Nanobody variants against a clostridial hemerythrin-like protein

The target is a hemerythrin-like domain-containing protein from Clostridia. The site is largely helical, centred on a helix near the C-terminus and bordered by the chain's tail, a stretch near the N-terminus and a loop from the middle of the sequence.

Target sequence: MRAEFDETLVTGNEMIDGQHKELIDKINKLLDSCEVGNDKLTAIKTLDYLADYTDFHFGEEEKLQESISYPGIEQHKKEHEKLRRVVEELHEMLEEQEGPTEAFVAQVQENVINWLYNHIKGFDRSVAEYKNMRGNSEIL

Starting nanobody (VHH, 116 residues): QLQLVESGGGLVQAGGSMRLSCAASGSIDYANLGWHRQAPGKQRELVAAIAPDGASYDDSVKGRFTISRDNTKNTVYLQMNSLKVEDTAVYYCARVLSGPRPRAYWGQGTQVTVSS

Structure prediction before any mutation:
């Protein structure tokens, strides 16, 4: 299963939507690195790129939320920490195993892809809605 | 079609209290909703907004107004205390949807008149 950026994931904020597309690309590249089954070094490097971009992206979202005084920022940060812990667990799995396994791929699909879909549709869209409400002129 | 219906407005003396209700025709579990007001001769302004896990207020109402929600009744409230003549306005409940087709939904408004 691969992640897809479709209309249901559009938040309406161009910076955030663009970064979500990049996250999806990096998740899919991680899953692509698992297709040969034994290339541990490629999987580790691809996971590192995903982890680095994830940190960058969460920082950008949190800056946006601070700039508009988004009242839900503390819960949003807690959601971001959940994914960081999943990425740490994925690193541990790759170190303990002789490369990406079916269990590793299943964890990426279940705890990264699904997390991302729910996070975008619930939390990130809510931030975009709040920003538009505070701005009051573009849509209203 | 999402519908928002405000109620609870009326006439109140300065220093008094009033509670507005905004009933939504659908679920508000993950919604951001806002109370806006428009005083005579002024532009509509956001007074208070509620996210699923927090609320924000315009400086002119902080400490006096409280926005809250009851998701089981699909209703958002605005508790207004220590009312001032300057709070006189039509109060509107609004929901802004984002995504590929952003839209705003507004109630019809409820009049609040604060007499001195």
């Amino acid at each position: 299963m691969r992640a897809e950026f479709d209309e249901t994931l559009v938040t309406g904020n161009e910076m955030i939507d663009g970064q979500h597309k990049e996250l999806i690309d990096k998740i899919n590249k991680l899953l692509d690195s698992c297709e040969v089954g034994n290339d541990k070094l490629t999987a580790i490097k691809t996971l590192d790129y995903l982890a680095d971009y994830t940190d960058f992206h969460f920082g950008e979202e949190e800056k946006l939320q601070e700039s508009i005084s988004y009242p839900g920022i503390e819960q949003h940060k807690k959601e971001h920490e959940k994914l960081r812990r999943v990425v740490e667990e994925l690193h541990e799995m790759l170190e303990e195993q002789e490369g990406p396994t079916e269990a590793f791929v299943a964890q990426v699909q279940e705890n990264v892809i699904n997390w991302l879909y729910n996070h975008i549709k619930g939390f990130d869209r809510s931030v975009a809605e709040y920003k538009n409400m505070r701005g009051n002129s573009e849509i209203l | 079609q999402l519908q928002l219906v405000e109620s609870g407005g009326g006439l109140v003396q300065a220093g008094g209290s009033m509670r507005l209700s905004c009933a939504a025709s659908g679920s508000i579990d993950y919604a951001n909703l806002g109370w806006h007001r428009q005083a005579p001769g002024k532009q509509r302004e956001l007074v208070a907004a509620i996210a699923p896990d927090g609320a924000s207020y315009d400086d002119s109402v902080k400490g006096r107004f409280t926005i809250s929600r009851d998701n089981t009744k699909n209703t958002v409230y605005l508790q207004m205390n220590s009312l001032k003549v300057e709070d006189t306005a039509v109060y509107y409940c609004a929901r802004v949807l984002s995504g590929p087709r952003p839209r705003a939904y507004w109630g019809q408004g409820t009049q609040v008149t604060v007499s001195s």

All structures and binding changes described here are computed predictions, not laboratory measurements. Numbering runs sequentially along each chain and follows no antibody scheme.

In the starting model, the nanobody's CDR1 meets target S126 and E129, while CDR2 lies against target Y70, Q75 and Y130. CDR3 spans the site from target E7, V10 and T11, across the helix, to I139 and L140. Each round tests one substitution against the reference, meaning the best design so far, which is initially the starting nanobody.

1. S98R, in CDR3, is predicted to bind worse. In the reference, S98 hydrogen-bonds to the backbone of target T11 and R125 and sits against A128 and E129. The arginine variant cannot be placed reliably on the target, so its contacts are unknown. A long, charged side chain probably fits poorly this close to the target's main chain, and serine stays.

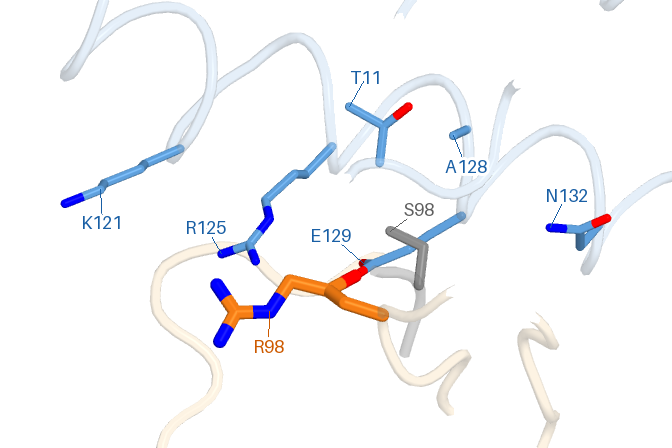
Close-up of S98R, with the old side chain in gray, the new one in orange, and target residues including T11, R125, A128 and E129 in blue. Throughout, dashed lines are the polar contacts of just the one model drawn; the description keeps to bonds found in a majority of the models.

2. G99W, at the next CDR3 position, leaves predicted binding about the same. Glycine makes a main-chain hydrogen bond with the backbone of target T11, whereas tryptophan lies against target E7 and bonds to its backbone. Binder P100 loses its contacts with target E7 and V10, while CDR1 gains contacts with G122 and S126. The gains and losses may simply cancel, and the substitution is not kept.

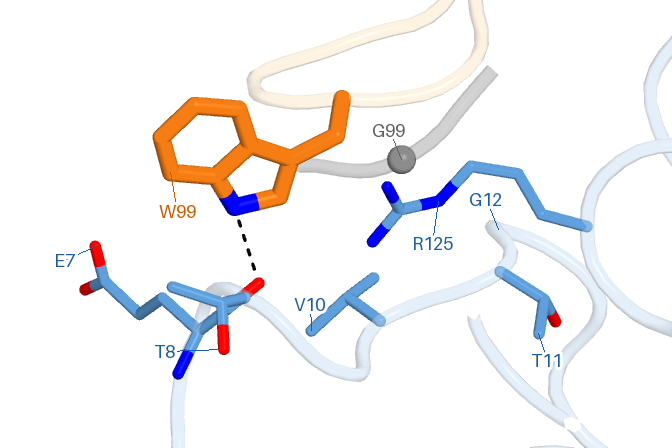
G99W with target E7, V10, T11 and R125.

3. V96T, also in CDR3, underperforms in silico and is dropped. Valine rests against two hydrophobic target side chains, M133 and I139. Threonine has nearly the same shape but trades a methyl for a hydroxyl. The variant yields no dependable complex, so the cause is an inference: a polar group is likely costly against this greasy surface.

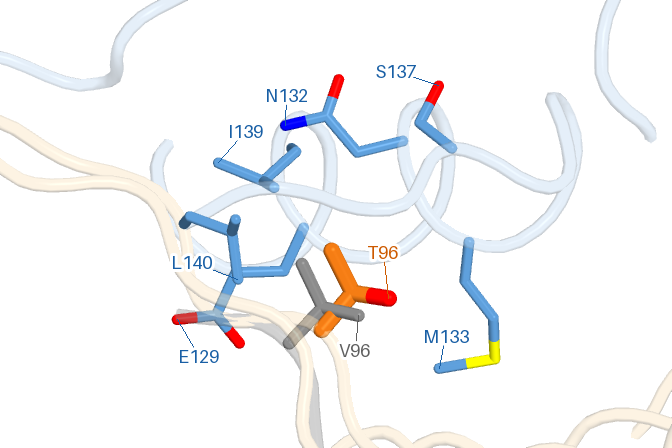
V96T with target E129, N132, M133 and I139.

4. R103E makes no appreciable difference to predicted binding. Arginine and glutamate alike only graze target I139 from this CDR3 position, although neighbouring binder A104 gains a contact with I139 in the variant. Tolerance of a full charge reversal suggests that the side chain contributes little to the interface. The reference keeps R103.

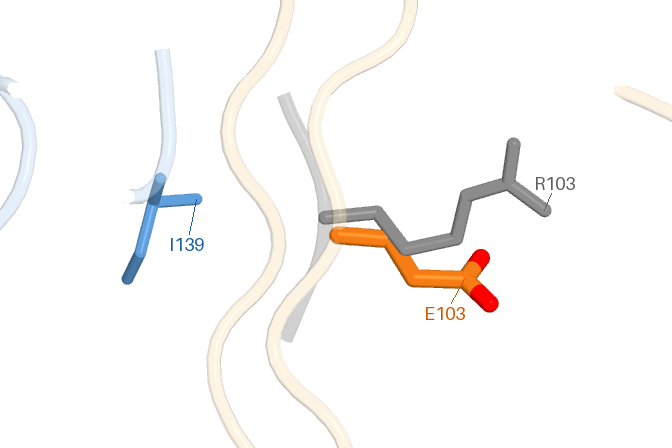
R103E beside target I139.

5. N32H, in CDR1, is predicted to diminish binding. Asparagine hydrogen-bonds to target S126, including its backbone, and to E129. With histidine, the nanobody's placement becomes uncertain. The larger, rigid ring may not fit against this face of the helix, and the starting design remains the reference.

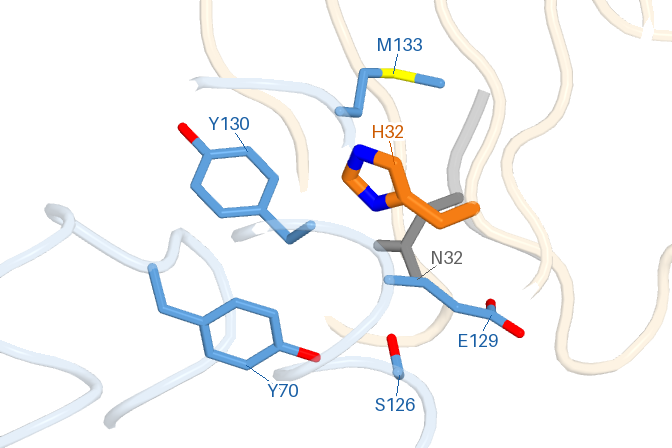
N32H with target S126, E129, Y130 and M133.

6. With P102L, the nanobody is predicted to bind worse. P102, in CDR3, touches target I139, and the leucine variant gives no trustworthy arrangement to compare. Leucine is also hydrophobic, so the loss may reflect its extra reach or the removal of proline's restraint on the loop backbone. Proline is retained.

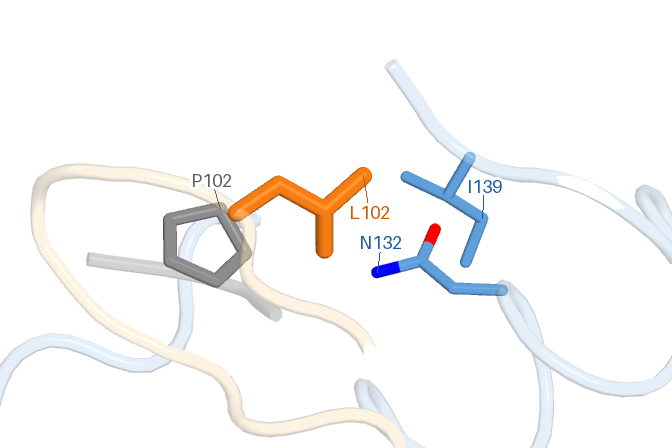
P102L near target N132 and I139.

7. V96S underperforms the reference in silico. Serine is smaller and more polar than the valine that meets target M133 and I139, and the modelled complex is again unreliable. Taken with threonine, this suggests that position 96 needs a nonpolar side chain to cover that patch. Valine stays.

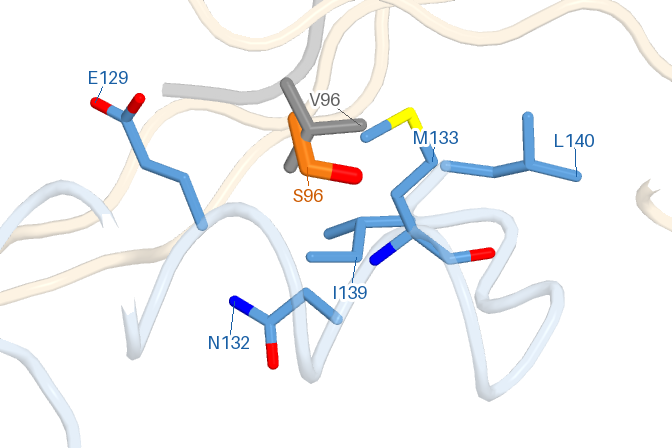
V96S with target N132, M133, I139 and L140.

8. Y30Q, in CDR1, is predicted to boost binding. Neither tyrosine nor glutamine holds a steady contact with the target in this comparison, so the contacts do not explain the gain. An effect on the loop's conformation is possible but unproven. The Y30Q variant becomes the reference.

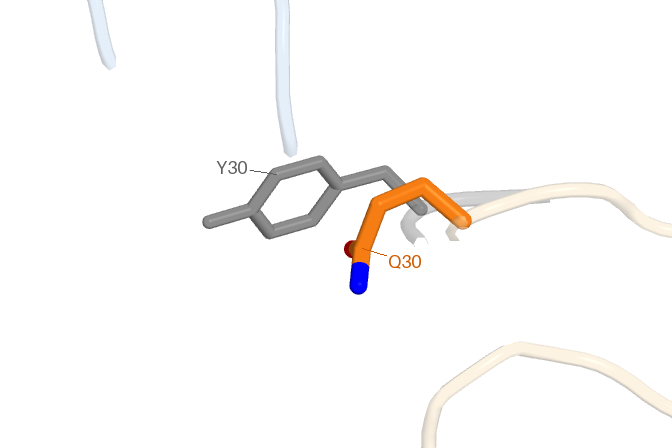
Close-up of Y30Q, with no target residue near enough to be drawn.

9. N32V outperforms the new reference in silico. Asparagine's hydrogen bonds to target S126 and E129 give way to valine's close packing against S126, E129 and Y130, and binder S56 also settles against Y130. The aromatic ring and the aliphatic part of the glutamate offer a reasonable surface for a small hydrophobe. Given the histidine result, compact shape appears to matter more here than the ability to hydrogen-bond. The reference is now Y30Q/N32V.

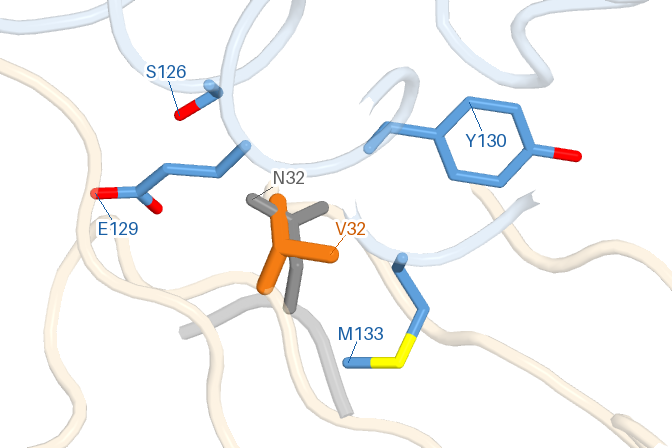
N32V with target S126, E129, Y130 and M133.

10. D53G, in CDR2, is predicted to bind better. Aspartate leans against target Q75, whereas glycine hydrogen-bonds to Q75 through its backbone. Elsewhere, binder Q30 now meets target G122, binder P52 meets F123, and binder R95 forms a salt bridge with E129, while a backbone hydrogen bond from binder S98 to E129 is lost. Removing the side chain and freeing the backbone may let the nanobody seat more closely, though no single new contact can be credited. Y30Q/N32V/D53G is carried forward.

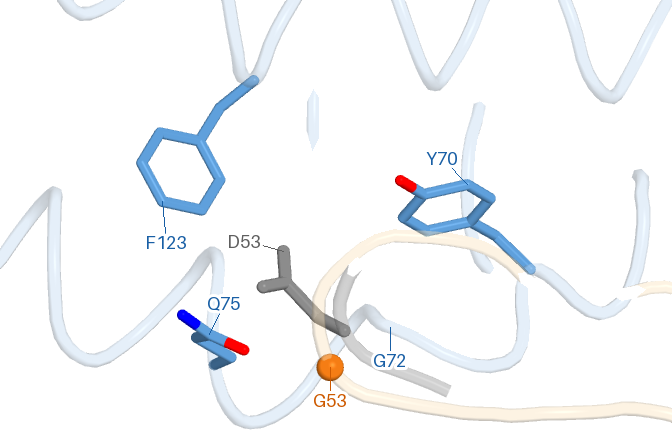
D53G with target Y70, G72, Q75 and F123.

11. S56M, also in CDR2, performs on a par with the reference in silico. Serine touches target P71 and hydrogen-bonds to Y130. Methionine instead lies along Y130 and R134, and binder A49 loses its own contact with Y130. The added nonpolar contact seems only to repay what is given up, so serine remains.

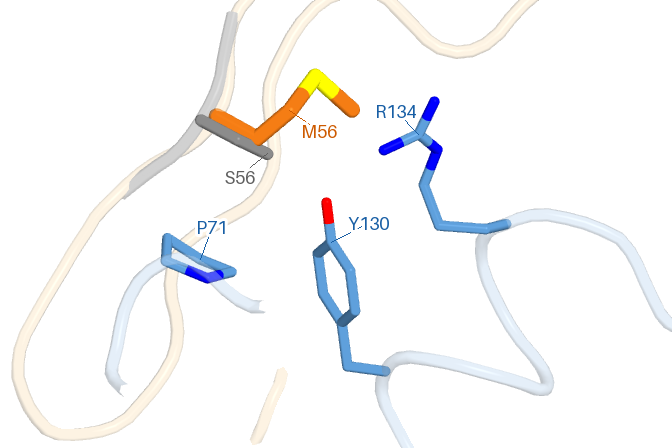
S56M with target P71, Y130 and R134.

12. V32F is predicted to bind far worse. In the current reference, V32 nestles among target S126, E129, Y130 and M133, and its backbone hydrogen-bonds to E129. No credible binding geometry emerges for phenylalanine. Both rings tried here, one polar and one hydrophobic, lower predicted binding, which points to a limit on size. Valine is kept.

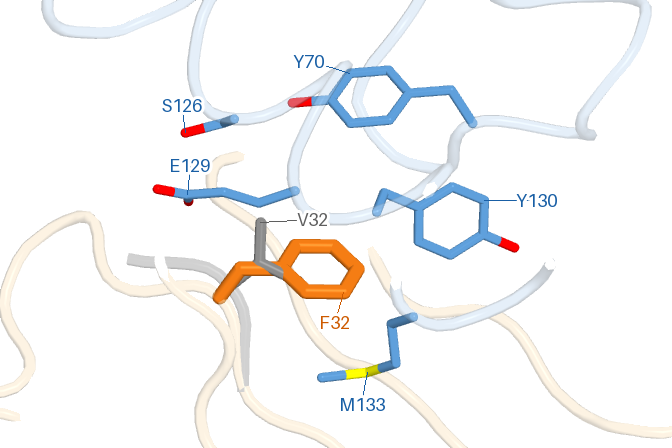
V32F with target Y70, S126, E129, Y130 and M133.

13. Predicted binding is essentially unchanged by P100N, in CDR3. Proline contacts target E7 and V10, while asparagine keeps only V10. The backbone of binder L97 gains a hydrogen bond to target N132, which may offset the loss. Proline does not appear essential here, but the substitution is not adopted.

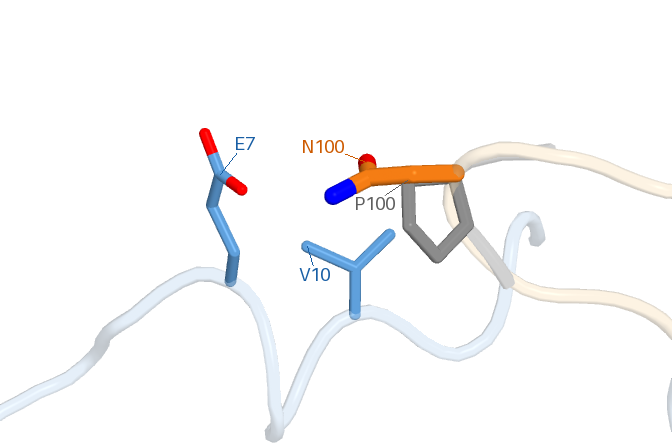
P100N beside target E7 and V10.

14. A94V, at the base of CDR3, roughly matches the reference in silico. Alanine hardly reaches target M133, and valine makes proper contact with it. Binder V96 also gains a contact with target E129, but binder V32 loses M133. Coverage of the methionine seems to pass from one binder residue to another with no net benefit, and alanine stays.

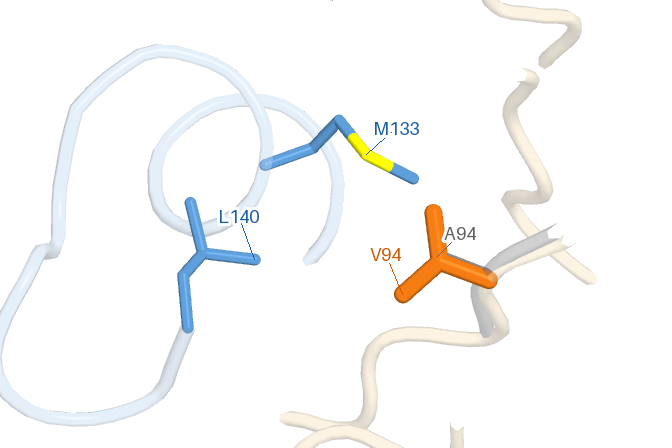
A94V near target M133 and L140.

15. S98V is predicted to bind about as well as the reference and is not carried forward. Serine's hydrogen bonds to the backbone of target T11 and R125 are replaced by valine's packing against T11, R125, A128 and E129, with a bond from its own backbone to R125. The salt bridge from binder R95 to target E129 disappears, as does the main-chain bond from binder G99 to T11. Packing plausibly compensates for these polar losses. Set beside arginine, valine suggests that this position needs a compact side chain more than a hydroxyl.

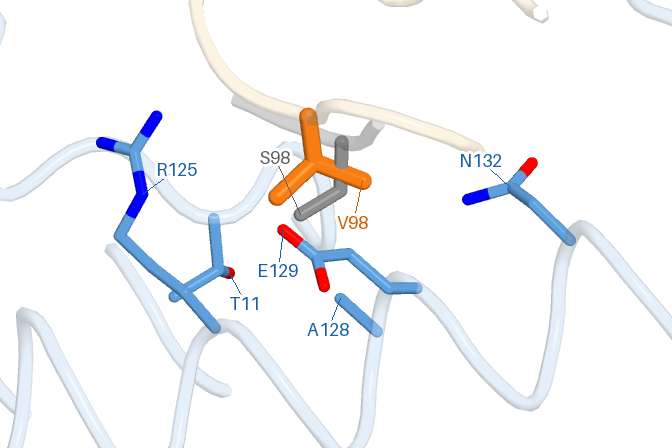
S98V with target T11, R125, A128 and E129.

The best design in the series is Y30Q/N32V/D53G, which is predicted to bind far better than the starting nanobody and has a confidently modelled interface.

Final sequence: QLQLVESGGGLVQAGGSMRLSCAASGSIDQAVLGWHRQAPGKQRELVAAIAPGGASYDDSVKGRFTISRDNTKNTVYLQMNSLKVEDTAVYYCARVLSGPRPRAYWGQGTQVTVSS

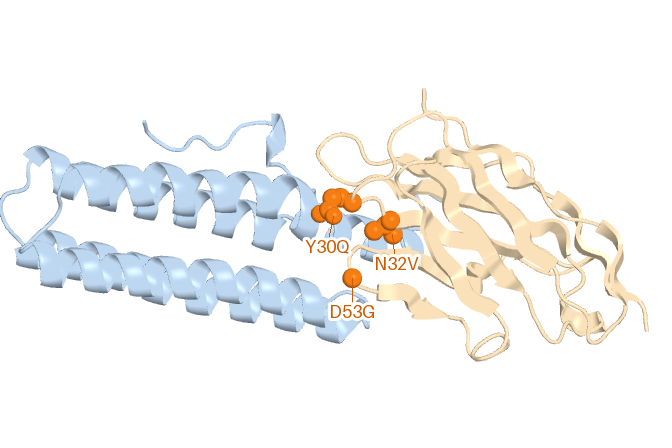
The whole final complex, with the target in pale blue, the nanobody in pale orange and the substituted positions of Y30Q/N32V/D53G as orange spheres.

Against this target, the predictions favor compact side chains along the helix that runs through target S126, E129, Y130 and M133. Valine is the best residue tried at binder position 32 and at position 96, and either serine or valine suits position 98. Glycine is preferred to aspartate at 53, where the backbone bonds to target Q75, and proline to leucine at 102, beside target I139. Glutamine is favored over tyrosine at 30, for reasons that remain unclear.

Around these positions, the final model has salt bridges from binder R95 to target E129 and from binder R101 to target E7. Framework residues H36 and L46 cover target M133, and W106 covers target L140. None of these five binder residues is varied, so their individual importance is untested. The substitutions tried at binder positions 56, 94, 99, 100 and 103 are tolerated without predicted gain, often exchanging one contact for another. The predictions argue against aromatic rings at 32, polar replacements for valine at 96, a long charged side chain at 98 and leucine in place of proline at 102.